Target, acyl carrier protein from Actinomycetes (possibly one domain of it): MGMPVDRRQVEDWLVARIATARGIGPEEVDVDESFIANGLSSVSSVALVGDLAKELGVPLPDTLTWEFPTIAALAAHVAGASTSPHDD

Starting binder, a 77-residue minibinder: AERLRRRRRRRRELGEPFTFREVQENVEELENDPNVTVQDAEDAFQDFDEALALEPVSEEEAMSLFARLARLYRRLA

The predicted pose of the binder on its target:
Amino acid sequence: MGMPVDRRQVEDWLVARIATARGIGPEEVDVDESFIANGLSSVSSVALVGDLAKELGVPLPDTLTWEFPTIAALAAHVAGASTSPHDD
Amino acid sequence: AERLRRRRRRRRELGEPFTFREVQENVEELENDPNVTVQDAEDAFQDFDEALALEPVSEEEAMSLFARLARLYRRLA
Repeated sequence: MGMPVDRRQVEDWLVARIATARGIGPEEVDVDESFIANGLSSVSSVALVGDLAKELGVPLPDTLTWEFPTIAALAAHVAGASTSPHDD
Repeated sequence: AERLRRRRRRRRELGEPFTFREVQENVEELENDPNVTVQDAEDAFQDFDEALALEPVSEEEAMSLFARLARLYRRLA
């Protein structure tokens, strides 16, 4: 059972992971820049999505960073998908 | 996997990254290799990134190969 997913919480989680992977402070991570521009290799992006899926307790496609290539976009998608299947 | 590792070393010595098509062929070899390692999958991801940096590839083809690599990696990691 998962709690409702807050976009900011997902963004913060992603920022922390990217910051650690790049060896930089979280304040240096740009949530609107692509994962590639943030220096994330393709294998690191697959690992990131896998870890996020485990954190949220939901399956996520391995290709998700291709569809939602920034931290902000990915967090918005994941928060929307996990809170309501008919939210529109 | 040993043949792919030797080919990669030779390509690095020659300064000739794999083409996207060659990465597709390499991934197929890895998918059928009973001795494949997580390092083999990681090296193939790097080959994929390098190939995309050098030539235009349709989004559909790139995503398809990426998905195959991700499945291989997830199986091993």

Acyl carrier proteins ferry growing acyl chains during fatty acid and polyketide synthesis. The site we care about is a compact patch on this one. Its helices supply S42, V43, S45, V46, A47, G50, T65 and W66, and its loops supply S41, D62 and T63. So we have greasy valines, an exposed tryptophan, several small polar residues and one acid, D62.

The binder meets this patch with its third and fourth helices. On helix 3, F45, F48 and D49 gather around the target's S42. On helix 4, A62, M63 and F66 lie against the target's W66, while A70, Y73 and R74 reach toward V43, V46 and D62.

Every structure here, and every verdict on binding, comes from computation; nothing has been measured. Each design starts from the best one so far, which I call the parent.

## Design 1: F to Y at position 48

Position 48 is on the binder's helix 3, where F48 touches the target's S42 and W66. The replacement keeps the ring and adds a hydroxyl.

This design is a better predicted binder, and it becomes the parent. Y48 still rests on S42 but no longer touches W66, so contact count does not explain the gain. Perhaps the hydroxyl simply suits the polar surroundings of a serine better than a bare ring does.

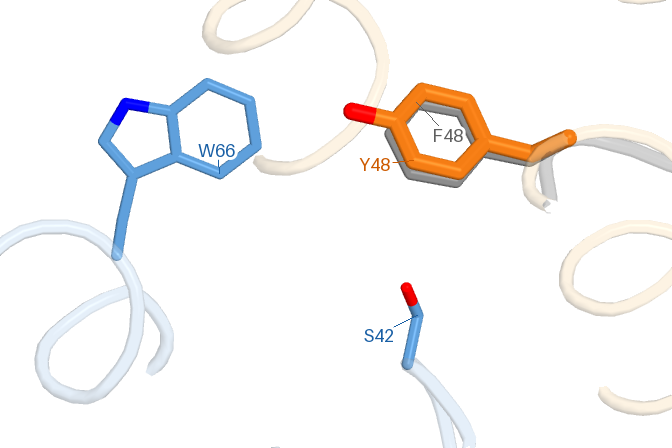
F to Y at position 48, with the old side chain in gray, the new one in orange, and the target's S42 and W66 in blue. Throughout, dashed lines are the polar contacts of just the one model drawn; only those that persist from model to model count as bonds in the text.

## Design 2: positions 63, 70 and 74

Three replacements on helix 4 come together: M to V at position 63, A to V at position 70, and R to N at position 74. In the parent, M63 covers the target's W66, and A70 sits against V46 and D62. R74 forms a salt bridge with D62 and hydrogen-bonds to the backbone of V46.

Computed binding goes down sharply, and the parent stays. The model no longer places these residues reliably, so there are no new contacts to read. A likely contributor is the lost charge pair, since N is neutral and cannot form a salt bridge with D62. The three changes can't be separated here.

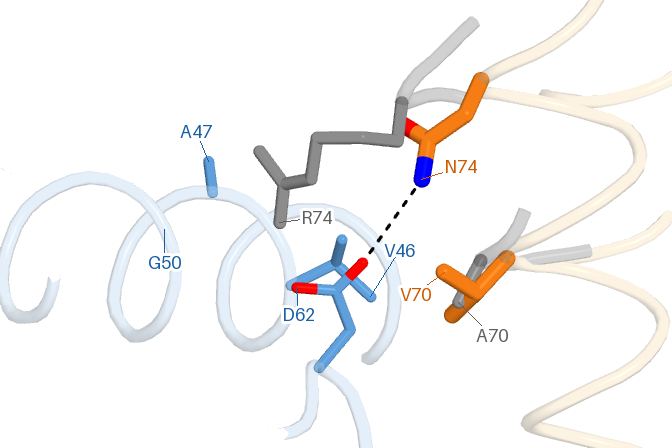
A to V at position 70 and R to N at position 74, near the target's V46, A47, G50 and D62.

## Design 3: positions 49, 62 and 66

Now D to S at position 49 on helix 3, with A to E at position 62 and F to R at position 66 on helix 4. D49 hydrogen-bonds to S42 of the target, both to its side chain and to its backbone. A62 lies on W66, and F66 spans S42, V46, T63 and W66.

The modelled interaction gets far weaker, so the parent is unchanged. No dependable arrangement of the new side chains emerges. Two of the replacements put charge where uncharged side chains had met W66, which probably costs binding, though the trio gives no way to share out the blame.

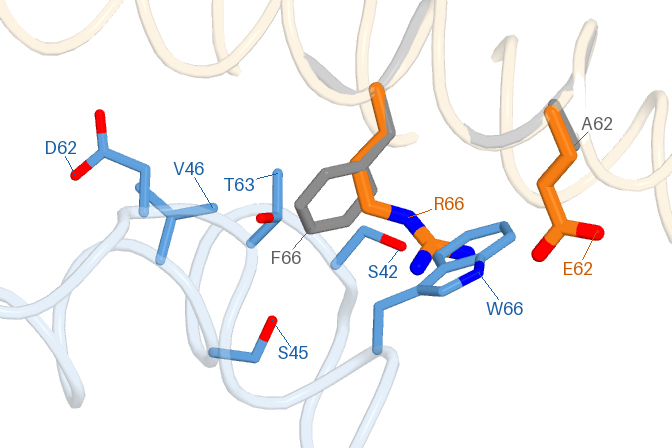
F to R at position 66 and A to E at position 62, laid onto the parent's pose beside the target's S42, S45, V46, D62, T63 and W66.

## Design 4: F to M at position 45

This is a single replacement on helix 3. F45 packs against the target's S42, V43 and V46, and M is also hydrophobic, but flexible and without a ring.

The change is predicted to impair binding badly, and the parent holds. Yet M45 touches the same three target residues, and the binder's E42 even picks up a contact with V43. The contact list therefore does not explain the drop. The loss of a rigid aromatic ring is a reasonable guess, no more.

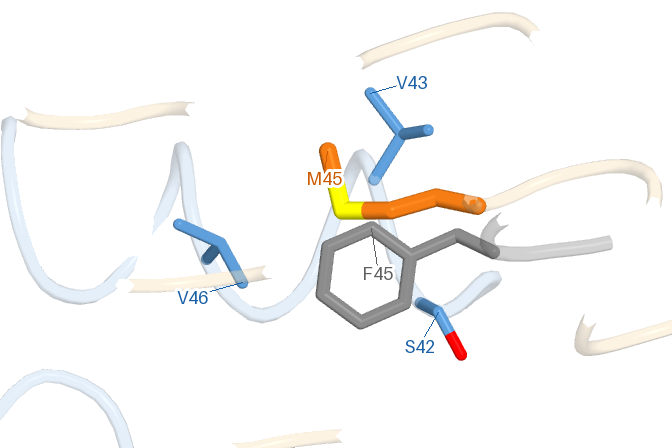
F to M at position 45, with the target's S42, V43 and V46.

## Design 5: A to Y at position 70

Position 70 is on helix 4, where the small A70 nestles against the target's V46 and D62. Y brings a large ring to the same spot.

This is a far poorer predicted binder, and the parent remains. The model loses a trustworthy placement for Y70. Since this is the only change, the drop belongs to it, and the likely reason is size: a methyl group fits where a bulky ring may not.

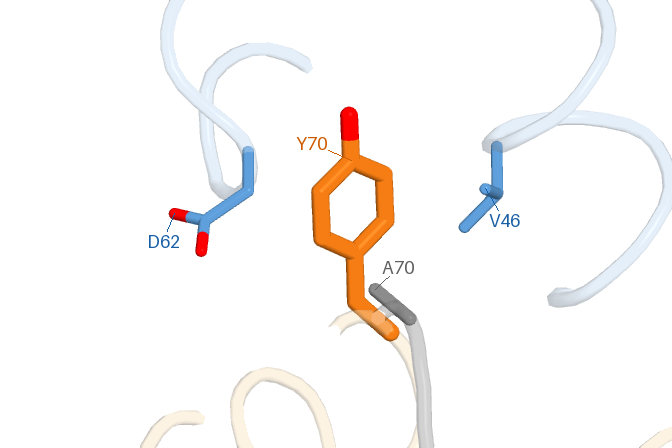
A to Y at position 70, with the target's V46 and D62.

## Design 6: positions 16 and 73

Two replacements: E to I at position 16, in a loop with no steady contact to the target, and Y to W at position 73, on helix 4. In the parent, Y73 covers V43, V46 and A47 of the target.

Computed binding goes up, and both changes carry forward into a new parent. W73 keeps the same three contacts, and the binder's E59 now also packs against W66. A larger aromatic surface over a greasy patch is a plausible source of the gain, but the change at position 16 came along too, and its share is unknown.

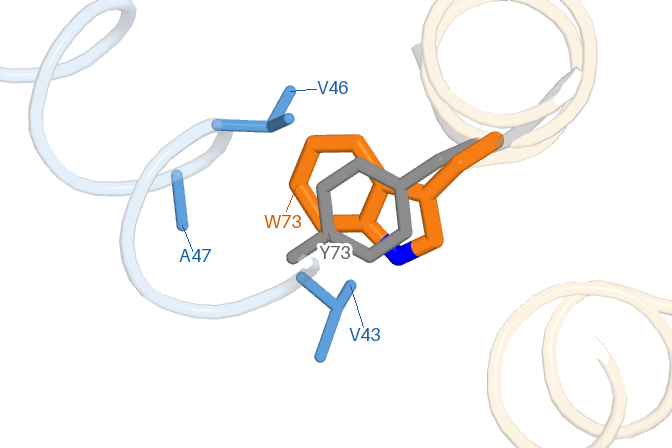
Y to W at position 73, with the target's V43, V46 and A47.

## Design 7: positions 45, 48 and 66

Here we have F to G at position 45, Y to W at position 48, and F to H at position 66. F45 holds S42, V43 and V46 of the target; Y48 rests on S42; F66 bridges S42, V46, T63 and W66.

The modelled interaction becomes much weaker, and the parent stands. None of the three new residues is placed with confidence. G has no side chain, so the hydrophobic cover from position 45 disappears, which probably hurts. What W48 or H66 does by itself remains open.

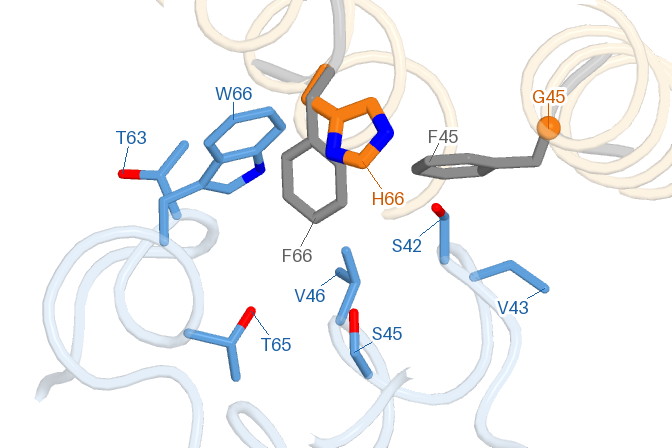
F to H at position 66 and F to G at position 45, laid onto the parent's pose near the target's S42, V43, S45, V46, T63, T65 and W66.

## Design 8: M to F at position 63

M63, on helix 4, lies against the target's W66. The replacement swaps a flexible hydrophobic chain for an aromatic ring.

Predicted binding is about the same, so the parent keeps its M63. F63 covers W66 and adds T63 of the target. Meanwhile the binder's A70 loses its contact with D62, and R74 loses its hydrogen bond to the backbone of V46. Those gains and losses may roughly cancel.

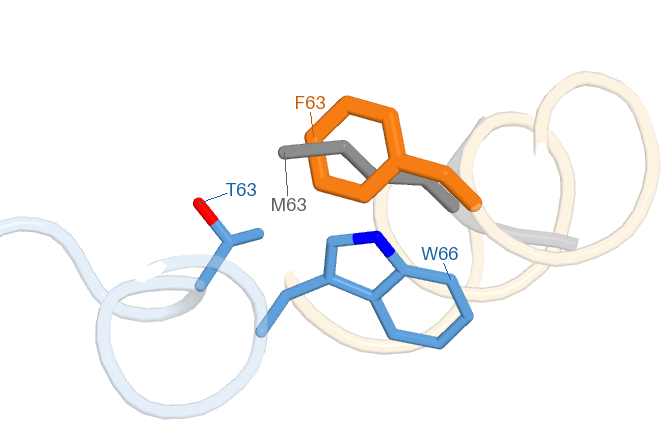
M to F at position 63, with the target's T63 and W66.

## Design 9: positions 45, 62 and 67

The replacements are F to Y at position 45, A to V at position 62, and A to T at position 67. F45 packs on the target's S42, V43 and V46, A62 lies on W66, and A67 only grazes T63.

The set is predicted to impair binding severely, and the parent stays put. The new side chains have no reliable positions in the model. All three are larger than what they replace, so crowding is one possible reason, but no single change can be blamed.

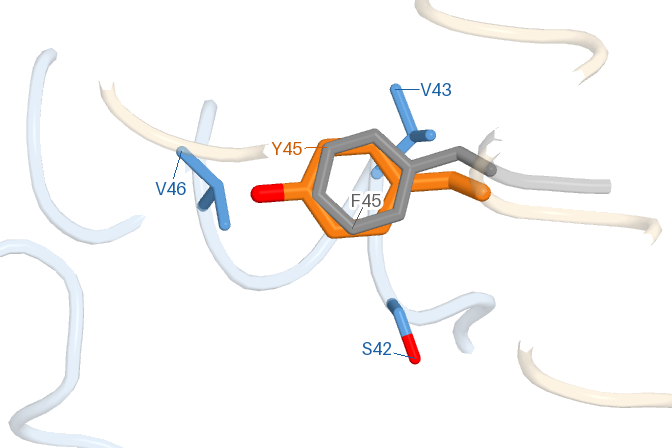
F to Y at position 45, with the target's S42, V43 and V46.

## Design 10: positions 49 and 74

D to Y at position 49 comes with R to W at position 74. D49 hydrogen-bonds to the side chain and backbone of the target's S42. R74 pairs with D62 and hydrogen-bonds to the backbone of V46.

Computed binding falls steeply, and the parent is kept. Neither new residue settles into a dependable position. Both replacements trade a charged group for a bulky ring, and W74 cannot make the salt bridge to D62. That loss likely matters, though the effects of the two changes are tangled.

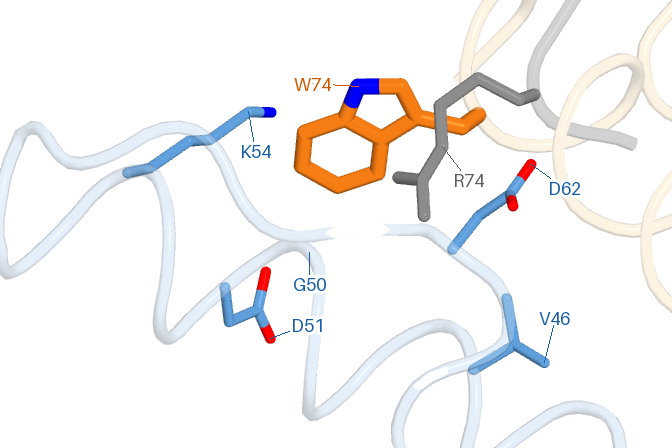
R to W at position 74, near the target's V46, G50, D51, K54 and D62.

## Design 11: positions 66, 70 and 74

Three helix 4 replacements: F to L at position 66, A to I at position 70, and R to Y at position 74. F66 touches S42, V46, T63 and W66 of the target, A70 touches V46 and D62, and R74 has its salt bridge to D62 and its hydrogen bond to the V46 backbone.

This is a much poorer predicted binder, and the parent remains. L66 keeps only T63 and W66. I70 adds T63, and Y74 hydrogen-bonds to D62, but without the charge pair. Elsewhere, the binder's E59 and A62 both leave W66. The smaller, ringless L66 and the missing positive charge are the likeliest costs, with no way to rank them.

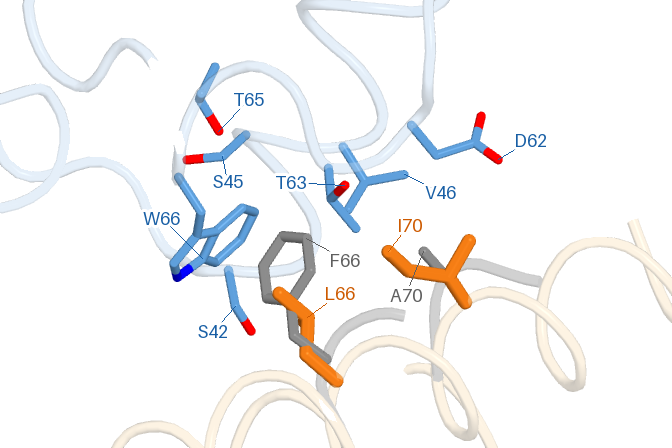
F to L at position 66 and A to I at position 70, with the target's S42, S45, V46, D62, T63, T65 and W66.

## Design 12: positions 47, 63 and 66

D to S at position 47, on helix 3, has no steady contact with the target. M to F returns at position 63, where M63 covers W66, and it is joined by F to Y at position 66, where F66 spans S42, V46, T63 and W66.

The modelled interaction gets stronger, and all three changes pass into the new parent. Y66 keeps every contact of F66 and adds a hydrogen bond to the target's T65. F63 reaches both T63 and W66, while A70 loses D62. The extra hydrogen bond is an attractive explanation, since F63 alone made little difference, but S47 may contribute as well.

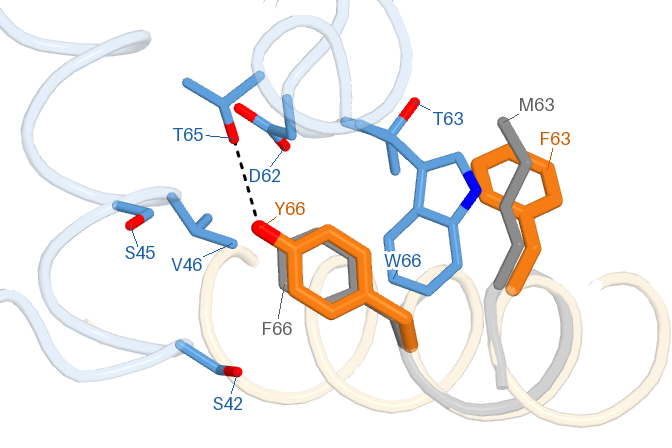
F to Y at position 66 and M to F at position 63, with the target's S42, S45, V46, D62, T63, T65 and W66.

## Design 13: positions 61, 71 and 77

These replacements are E to A at position 61 and R to K at position 71, both on helix 4, and A to Q at position 77, in the loop at the chain's end. None of the old residues holds a steady contact with the target.

Binding is predicted to improve, and the trio joins the parent. The new residues don't touch the target either. The one visible change is that the binder's E59, already packed on W66, now hydrogen-bonds to it. How the replacements bring that about, and which of them matters, the contacts don't say.

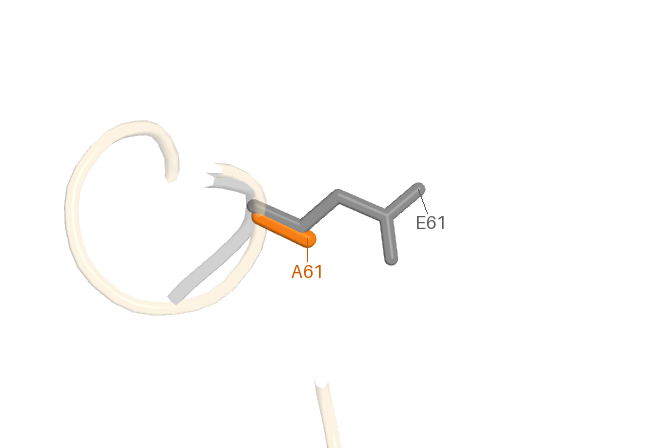
E to A at position 61, with no target residue close enough to be drawn.

## Design 14: D to S at position 49

This replacement stands alone. D49, on helix 3, packs on the target's S42 and hydrogen-bonds to both its side chain and its backbone. S is shorter and uncharged.

Computed binding drops heavily, and the parent stays. S49 has no trustworthy position in the model. With nothing else altered, the loss traces to this position, probably because the shorter side chain can't replace the acid's hydrogen bonds.

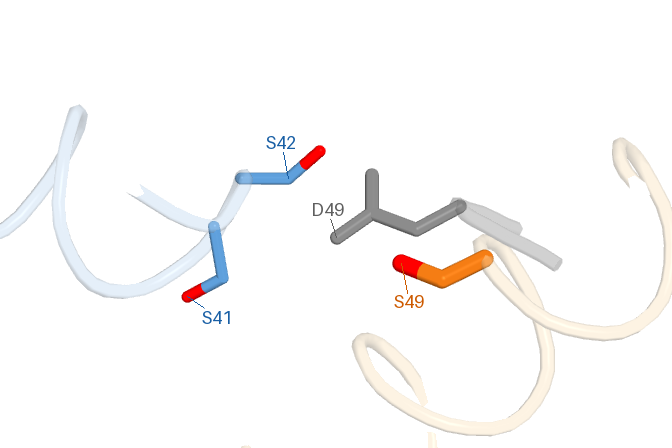
D to S at position 49, with the target's S41 and S42.

## Design 15: positions 59, 63 and 74

E to D at position 59, F to Y at position 63, and R to Y at position 74 all fall on helix 4. E59 packs on and hydrogen-bonds to the target's W66, F63 covers T63 and W66, and R74 forms the salt bridge with D62.

The modelled interaction is far weaker, so the parent is retained. D59 hardly reaches W66. Y63 gains a hydrogen bond to T63, Y74 gains hydrogen bonds to the backbone of V46 and G50, and A70 regains D62. New contacts evidently don't make up for what is lost, perhaps chiefly the charge pair with D62.

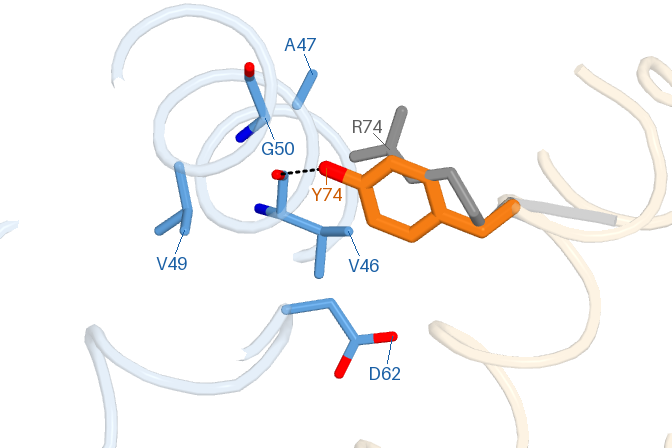
R to Y at position 74, with the target's V46, A47, V49, G50 and D62.

## Design 16: positions 63, 66 and 74

F to L at position 63, Y to H at position 66, and R to L at position 74. F63 covers the target's T63 and W66. Y66 touches S42, V46, T63 and W66 and hydrogen-bonds to T65. R74 pairs with D62.

This design is a far poorer predicted binder, and the parent is not replaced. L63 keeps only W66, H66 keeps only T63 and W66, and L74 packs on V46 and D62 without a salt bridge. A70 regains D62, but E59 loses its hydrogen bond to W66. Less aromatic cover and no positive charge beside D62 fit the drop, in unknown proportions.

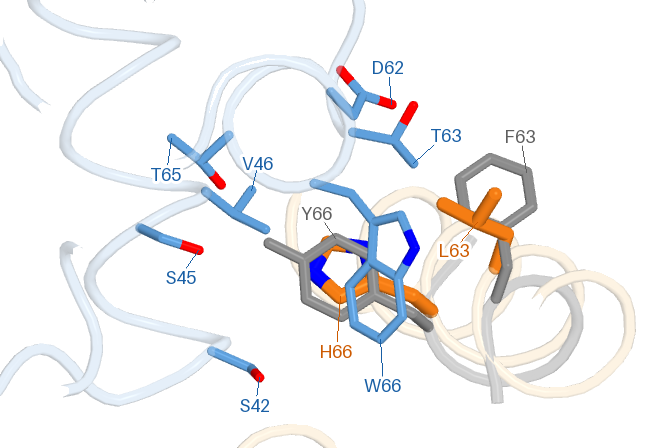
Y to H at position 66 and F to L at position 63, with the target's S42, S45, V46, D62, T63, T65 and W66.

## Where the binder ends up

The best design overall is the parent that emerged from design 13, predicted to bind far better than the starting one: AERLRRRRRRRRELGIPFTFREVQENVEELENDPNVTVQDAEDAFQSYDEALALEPVSEEAAFSLYARLAKLWRRLQ

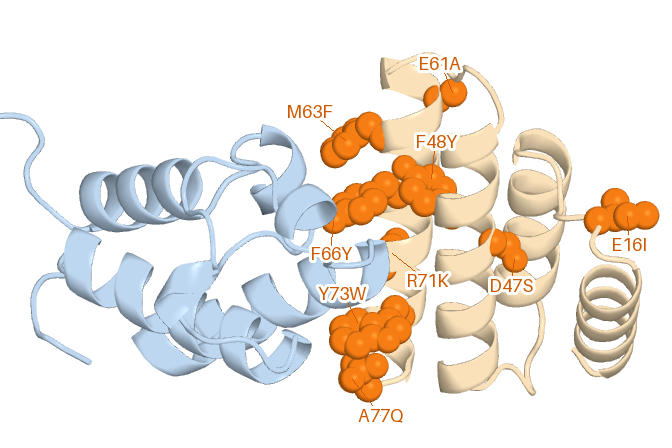
The whole final complex, with the target in pale blue, the binder in pale orange, and the side chains that differ from the start as orange spheres.

## What this target wants from a binder

Around the target's S42, the predictions favor an acid at position 49 and F at position 45. S at 49 and M at 45 each fail alone. Y at 48 is favored over F, while W there was tried only in a failing group.

Over W66 and its neighbors, they favor aromatic cover. Y at position 66 keeps the broad contact of F and adds a hydrogen bond to T65, though it arrived with other changes. R, H and L at 66 appear only in groups that fail. At 63, F and M look equivalent when swapped alone. E59 and the small A62 also contact W66, and groups that altered either one did poorly.

Along V43, V46 and A47, a wide aromatic at position 73 suits the greasy surface, with W probably a little better placed than Y. Position 70 should stay small: Y alone is costly there, and V and I fared badly in company.

Finally, D62 asks for a positive charge, which R74 supplies. N, W, Y and L at that position all came in failing groups, so the case is consistent but not isolated. What to avoid, then, is charge against W66, bulk at position 70, and trading away the polar partners of S42 and D62 for extra contacts elsewhere.